# Side-chain replacements in a nanobody against a cytokinin phosphoribohydrolase

A surface that mixes small apolar groups, charged side chains and exposed backbone sets a binder several tasks at once. It must cover the apolar parts closely, accommodate the charges and replace the hydrogen bonds that polar groups give up on leaving water. The site considered here, on cytokinin riboside 5'-monophosphate phosphoribohydrolase from Rhodospirillales, poses this problem across a strand and its neighbouring helices and loops.

Target sequence: MSPVKSLCVFCGASTPKDPRFVEAAARFGRLLAAERIELVYGGGALGLMGTIARACRDNGGRVVGIIPTFLTKLEAKLEDIAETIEVETMHQRKRLMFERSEAFVVLPGGMGTLDETVEMTTWAQLQLHTKPIVLVDYLDYWQPFLALVDHVIATGFARPATRDIYTVVPDVAAVLPALAGLTIDHSPTPMPVAE

Starting nanobody (VHH) sequence: EVQLVESGGGLVQAGGSLRLFCAASGFTVSTHNMAWLRQAPGKRREWVAYIFSKGATVYADSVRDRFTISRDNAKNTVSLQMNSLKPEDTAIYFCAANPGSNFNMISTESYADHWGQGTQVTVSS

Co-folded model of the target and the binder:
């Protein structure tokens, strides 16, 4: 039984040098399709983003892409997926990705992935959401980030409980088993609005 | 105090099999996430196989379909059955553990709470 109906993936829009990153993204896309879990992602066709979305779509999975109009050319909007939602701003993109997902999965990626990850971390730290955040530390990719989080805690700028915001797994195959061990709130939770 | 003691290593010819054991004390293996890692000469430690406290298992690509992690709650042990061994499987094999609520088994320093001393596996060609 799948632990979630939908999850949001944050990952890189670039093609990394080591081909194992692309292969891991493809494996996860196939896994989501096989488990009938809706993939919510940034809507682009490049890098790991495109790899996971194509792997999910091409294996019969449901894919929802959320992309700002000004990025449709730069990220090469992926066609022929179940739903594409074009938005005006990055804030609207993140809001819908949050609202459409029961959990977040962070694959290797660049600064955009870090931005998304830190934002969801801050919201969890402020108790504005309880959705799981799973870091896929494939080939130790996220170890420098986790060391930075540990440093922030050790220096006193965050409480030790901040580390518990993340669930860290070594490969994409561990994501669903890890989520099955967590309590997941399936209730619709709108994105917090600072208005 | 928590201890993990690995055993079962040795010399084996390519294509052969070995079974490694990790005896745990100071905690119950069924309440922990358990892993096998290995370190080949001149390389850093790498993850091999993982068993969650709830029983799900995950394997590194290099050993999938050849290695099987399992646990025996009555003996409080975790084992690694290694089949179709290759020279590149030569390494020191380590057992590691975290509480079941902590999934951070793969880390440089802070994420594996407990490590064993390791057992040598040597696969001759």
């Amino acid at each position: 039984m799948s632990p979630v109906k939908s999850l949001c993936v944050f990952c890189g829009a670039s093609t990394p040098k080591d081909p194992r990153f692309v292969e891991a993204a493809a494996r996860f896309g196939r896994l989501l399709a096989a488990e009938r879990i809706e993939l919510v992602y940034g809507g682009g066709a490049l890098g790991l983003m495109g790899t996971i979305a194509r792997a999910c779509r091409d294996n019969g999975g449901r894919v929802v892409g959320i992309i700002p109009t000004f990025l449709t050319k730069l990220e090469a909007k992926l066609e022929d997926i179940a739903e594409t939602i074009e938005v005006e701003t990055m804030h609207q993109r993140k809001r819908l990705m949050f609202e459409r997902s029961e959990a977040f999965v962070v694959l290797p990626g660049g600064m955009g992935t870090l931005d998304e990850t830190v934002e969801m971390t801050t919201w969890a730290q402020l108790q504005l959401h309880t959705k799981p955040i799973v870091l896929v530390d494939y080939l130790d990719y996220w170890q420098p980030f986790l060391a930075l989080v540990d440093h922030v805690i050790a220096t006193g700028f965050a409480r030790p409980a901040t580390r518990d915001i993340y669930t860290v797994v070594p490969d994409v195959a561990a994501v669903l088993p890890a989520l099955a061990g967590l309590t997941i709130d399936h209730s619709p939770t709108p994105m917090p609005v600072a208005e | 105090e928590v201890q993990l003691v690995e055993s079962g290593g040795g010399l084996v010819q390519a294509g052969g099999s070995l079974r490694l054991f990790c005896a745990a004390s100071g905690f119950t293996v069924s309440t922990h996430n358990m892993a096998w890692l290995r370190q080949a000469p001149g390389k850093r430690r790498e993850w091999v196989a993982y068993i969650f406290s709830k029983g799900a298992t995950v394997y590194a690509d290099s050993v999938r379909d050849r290695f099987t992690i399992s646990r025996d709650n009555a003996k409080n042990t975790v084992s690694l059955q290694m089949n179709s061994l290759k020279p590149e499987d030569t390494a020191i094999y380590f057992c590691a553990a975290n509480p079941g609520s902590n999934f951070n088994m793969i880390s440089t320093e802070s994420y594996a709470d407990h490590w064993g001393q390791g057992t040598q596996v040597t696969v001759s060609s």

All structures are computer models, and every effect on binding is predicted from them rather than measured. Residues are numbered sequentially along each chain, without an antibody numbering scheme. Each mutant carries one replacement in the nanobody and is compared with its parent, the best design so far, here called the incumbent.

## V58W

Replacing Val58 in CDR2 with tryptophan weakens the modelled interaction, and the starting design remains the incumbent. The valine rests against Ala173 and Ala174 in a target helix, whereas the mutant cannot be placed reliably on the target. Alanines allow a close approach, so there may be too little room for an indole ring.

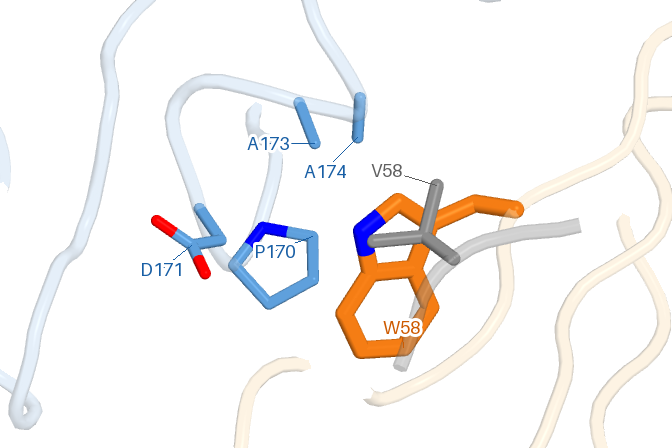
V58W near target Pro170, Asp171, Ala173 and Ala174, with the old side chain in gray, the new one in orange and target residues in blue. These views use one predicted model apiece and draw its polar contacts as dashes; the text goes by what most predictions agree on, which may be fewer bonds.

## S110D

The CDR3 replacement S110D is disfavored by the calculation and is not kept. Ser110 has no persistent contact with the target, yet with aspartate the binding arrangement becomes uncertain. The contacts do not explain this loss, although the added negative charge could contribute.

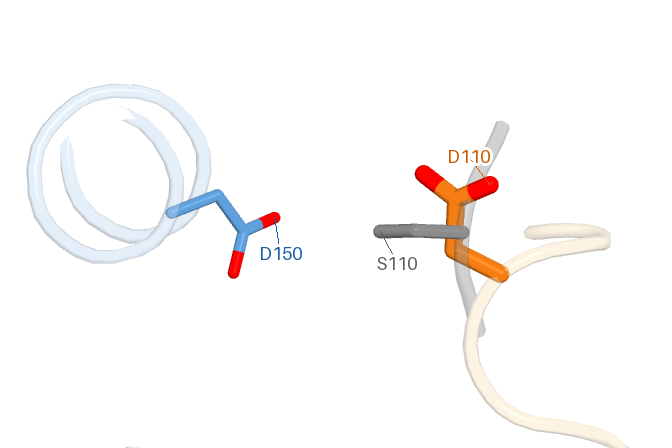
S110D shown with target Asp150.

## N104L

With leucine in place of Asn104 in CDR3, the modelled interaction gets weaker, so the incumbent stands. The asparagine forms a hydrogen bond to the backbone of Val168 in the target strand, while the mutant finds no dependable orientation. Leucine is similar in size but has no polar side-chain group, which suggests that it gives up a polar attachment without adequate compensation.

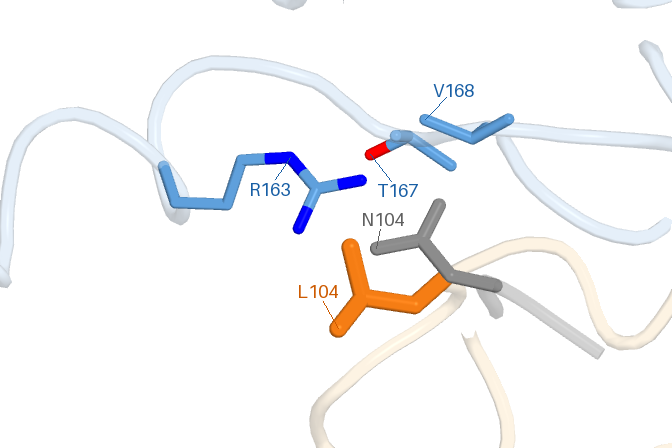
N104L beside target Arg163, Thr167 and Val168.

## V58F

The calculation disfavors V58F, and valine is retained. Its contact with target Ala173 and Ala174 gives way to a poorly defined complex. Phenylalanine is smaller than tryptophan, but its rigid ring may still be too bulky to lie against this helix.

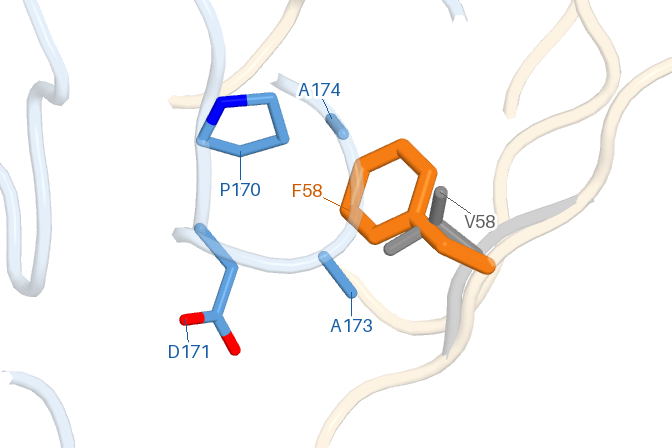
V58F, with the mutant laid onto the earlier design's pose, near target Pro170, Asp171, Ala173 and Ala174.

## T108E

Glutamate in place of Thr108 in CDR3 gives a weaker modelled interaction and is set aside. The threonine only grazes target Gln143, so little direct contact is at stake, but the mutant has no trustworthy bound position. Repulsion from the nearby target Asp140 is a plausible cause.

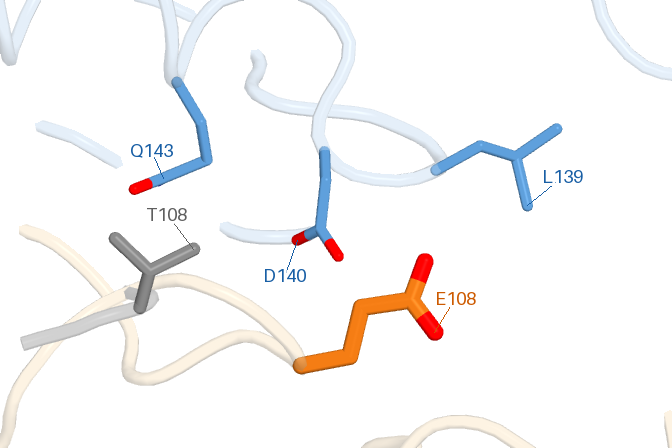
T108E, with the mutant laid onto the earlier design's pose, near target Leu139, Asp140 and Gln143.

## V58M

The V58M mutant is disfavored by the calculation, leaving the incumbent unchanged. Methionine is apolar and flexible, yet no reliable arrangement succeeds the fit of valine against target Ala173 and Ala174. All three larger side chains fare worse, so the position appears to need compactness as well as hydrophobicity.

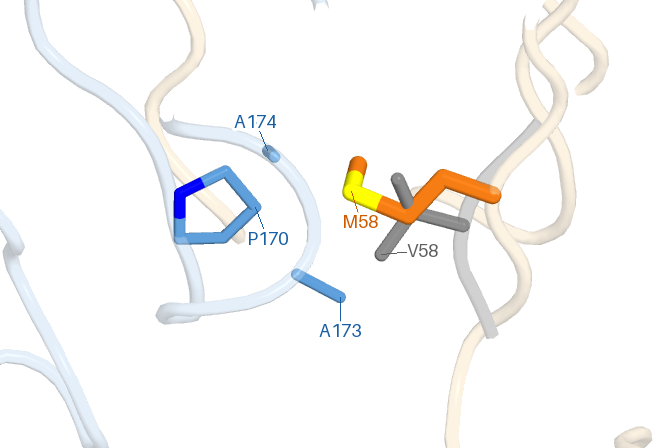
V58M beside target Pro170, Ala173 and Ala174.

## F52N

Exchanging Phe52 in CDR2 for asparagine weakens the modelled interaction, and the replacement is dropped. The phenyl ring covers Pro177 and Ala178 of the target helix, whereas the mutant's placement is uncertain. These apolar side chains offer an amide no hydrogen-bonding partner, and the loss of their hydrophobic cover probably accounts for the result.

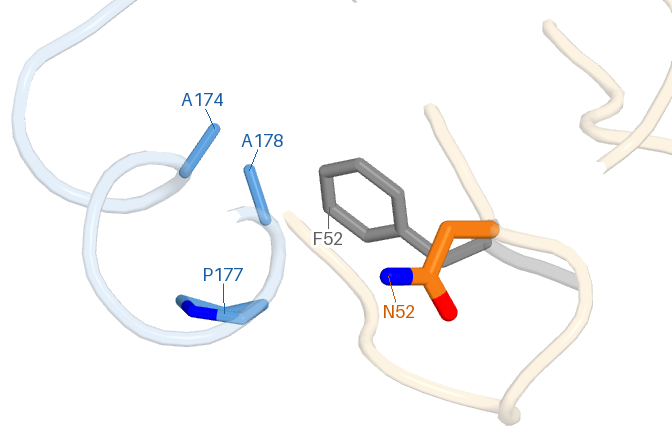
F52N, with the mutant laid onto the earlier design's pose, near target Ala174, Pro177 and Ala178.

## Y111R

Y111R, in CDR3, leaves the modelled interaction about the same and is not adopted. Tyr111 lies against target Arg163 and forms a hydrogen bond with it, while the arginine touches target Val168 instead. The old and new contacts seem to be of similar worth.

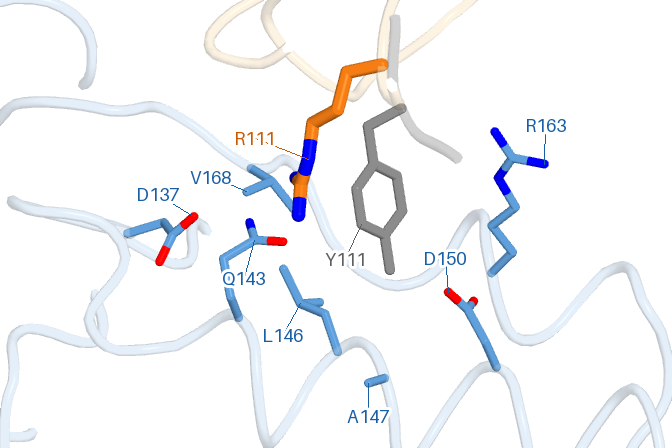
Y111R among target residues including Asp137, Gln143, Arg163 and Val168.

## F52S

Serine at nanobody position 52 is disfavored by the calculation, so Phe52 stays. Without the ring over target Pro177 and Ala178, the model settles on no convincing complex. Together with F52N, this suggests that smaller polar side chains cannot stand in for a broad apolar face here.

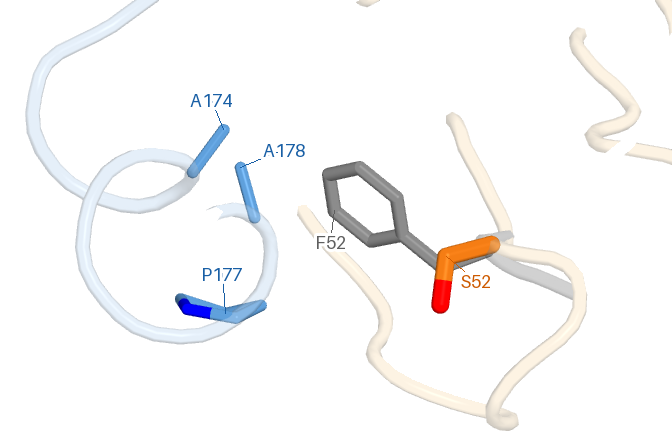
F52S, with the mutant laid onto the earlier design's pose, near target Ala174, Pro177 and Ala178.

## S107Q

The calculation is essentially indifferent to S107Q in CDR3, and serine is kept. Ser107 makes no lasting target contact in the incumbent, while the longer glutamine reaches target Pro170. An added contact need not be a gain, perhaps because laying a polar side chain against proline returns little for the water displaced.

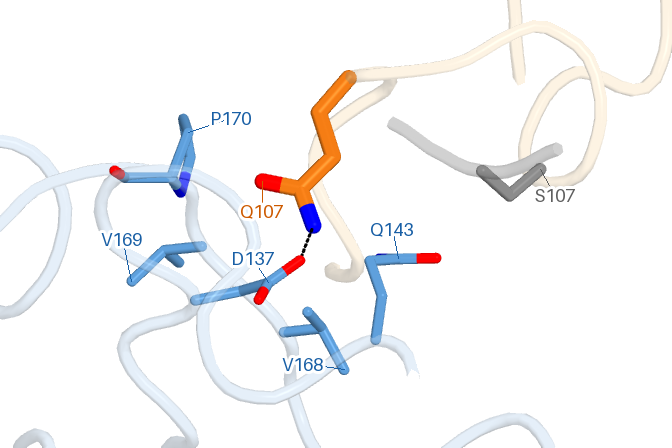
S107Q, with the old binder laid onto the new pose, near target residues including Val168, Val169 and Pro170.

## N104Y

With tyrosine replacing Asn104, the modelled interaction gets much stronger, and this mutant becomes the incumbent. The asparagine's hydrogen bond to the backbone of target Val168 is exchanged for one to the backbone of target Arg163, and the tyrosine nestles against target Leu146, Arg163, Tyr166 and Val168. Since leucine is disfavored here, hydrophobicity alone is an unlikely explanation. Tyrosine probably suits the site because it combines a wide ring with a polar group.

The surrounding interface also adjusts. Nanobody Phe103 gains a backbone-to-backbone hydrogen bond with target Val168, and nanobody Val58 reaches target Pro177. Nanobody Tyr111 leaves target Arg163 for a hydrogen bond with target Gln143, and framework Arg64 no longer sits near the like charge of target Arg27. Some of the gain may come from these shifts.

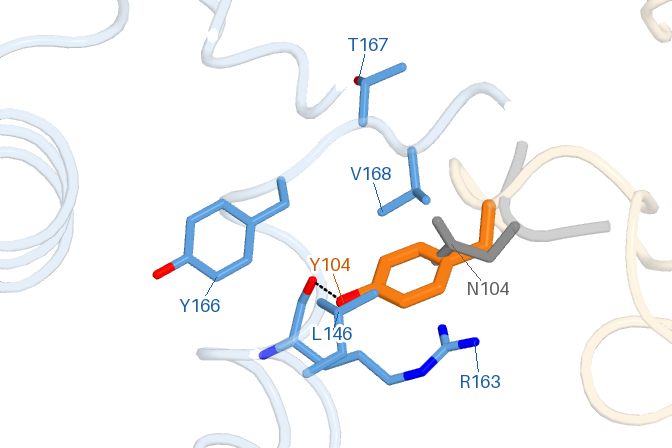
N104Y with target Leu146, Arg163, Tyr166, Thr167 and Val168.

## F103K

F103K, in CDR3, is favored by the calculation and joins N104Y in the incumbent. Phe103 touches target Thr167 and Leu182 and shares a backbone hydrogen bond with target Val168. Lysine preserves all of this, extends along target Asp164 and Tyr166, and forms a hydrogen bond to the backbone of that aspartate. Its methylene chain apparently does the apolar work of the ring, while its amino group offers a hydrogen-bond donor that a phenyl group lacks.

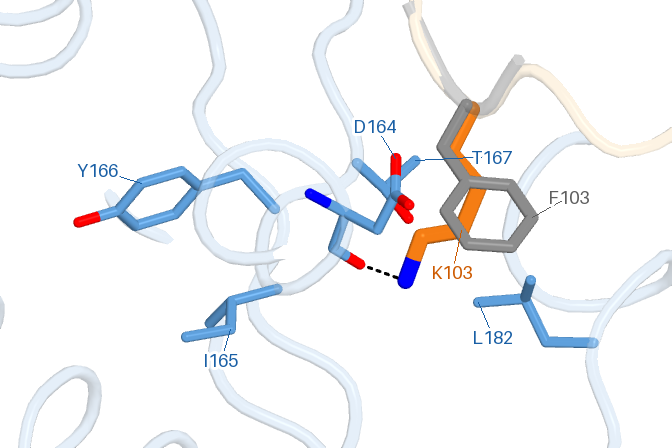
F103K with target Asp164, Ile165, Tyr166, Thr167 and Leu182.

## Y111R with Lys103 and Tyr104

Made in the current incumbent, Y111R again has no appreciable effect on the modelled interaction, and tyrosine remains. This time a hydrogen bond to target Gln143 is traded for a salt bridge with target Asp137. Charged groups are costly to remove from water, which may explain why the ion pair brings no net advantage.

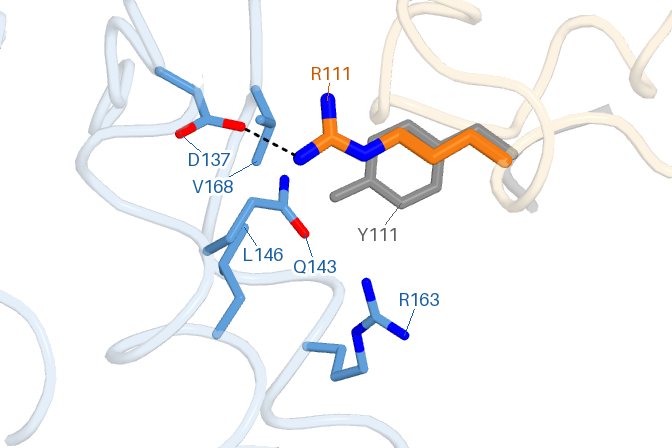
Y111R with target Asp137, Gln143, Leu146, Arg163 and Val168.

## T108K

Lysine in place of Thr108 strengthens the modelled interaction and is carried forward. The threonine has no stable target contact, whereas the lysine forms a salt bridge with target Asp140 and lies along target Gln143. Framework Arg44 loses its own salt bridge to that aspartate, so the target charge changes partners, possibly for a better placed one. Glutamate here is disfavored in the starting design, and both results fit a preference for positive charge near target Asp140.

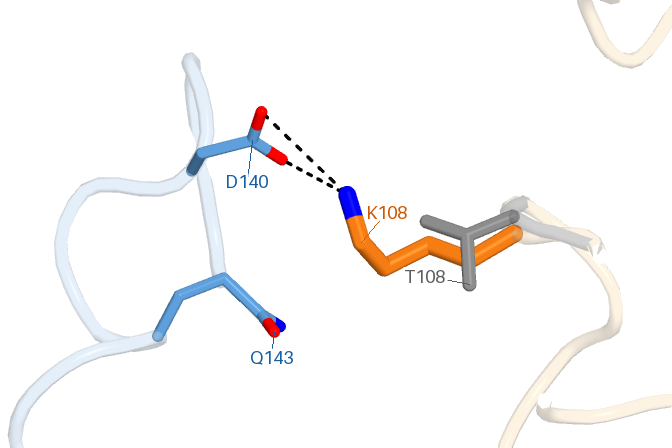
T108K beside target Asp140 and Gln143.

## A56D

After the CDR2 replacement A56D, the modelled interaction is roughly unchanged, and the incumbent keeps alanine. Both side chains touch target Pro177. Elsewhere, nanobody Val58 gains contact with that proline, nanobody Lys54 loses its hydrogen bond to the backbone of target Gly181, and nanobody Tyr104 loses contact with target Leu146. The tolerance of a charge suggests that position 56 stays partly exposed to water.

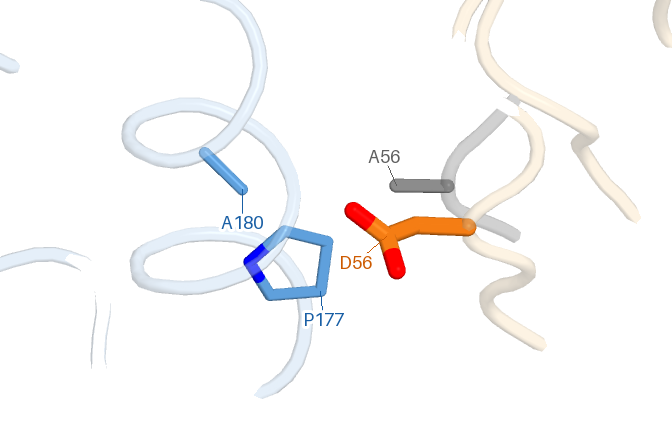
A56D beside target Pro177 and Ala180.

## The design with F103K, N104Y and T108K

The best design of the series combines F103K, N104Y and T108K, all in CDR3. Its modelled interaction is much stronger than that of the starting nanobody, and its interface is predicted with confidence.

Final sequence: EVQLVESGGGLVQAGGSLRLFCAASGFTVSTHNMAWLRQAPGKRREWVAYIFSKGATVYADSVRDRFTISRDNAKNTVSLQMNSLKPEDTAIYFCAANPGSNKYMISKESYADHWGQGTQVTVSS

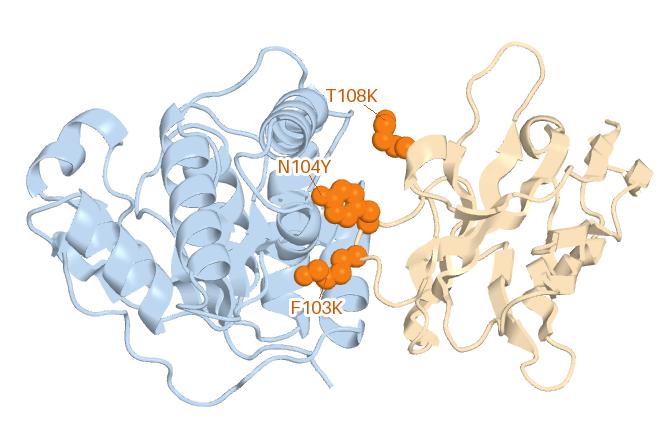
The whole final complex, with the target in pale blue, the nanobody in pale orange and the side chains that differ from the start as orange spheres.

## What the predictions favor at this site

Around the target strand, the predictions favor side chains that combine apolar surface with a polar tip. Nanobody Tyr104, whose introduction gives the largest gain, sets its ring against target Leu146, Arg163 and Val168 and hydrogen-bonds to the arginine. Nanobody Lys103 runs past target Thr167 to the backbone of target Asp164, and nanobody Lys108 supplies a positive charge for target Asp140. Backbone hydrogen bonds from nanobody Lys103 and Met105 to target Val168 tie the loop to the strand.

Over the target's alanine and proline surface, the calculation prefers apolar residues of matching size: a compact valine at nanobody position 58 for target Ala173 and Ala174, and a phenyl ring at position 52 for target Pro177 and Ala178. Framework Trp47 covers target Pro170, although no mutant tests its contribution.

The predictions argue against larger side chains at nanobody position 58, small polar ones at 52, leucine at 104 and acidic residues at 108 or 110. Positions 56, 107 and 111 tolerate the replacements tried, but gain no predicted binding strength from them.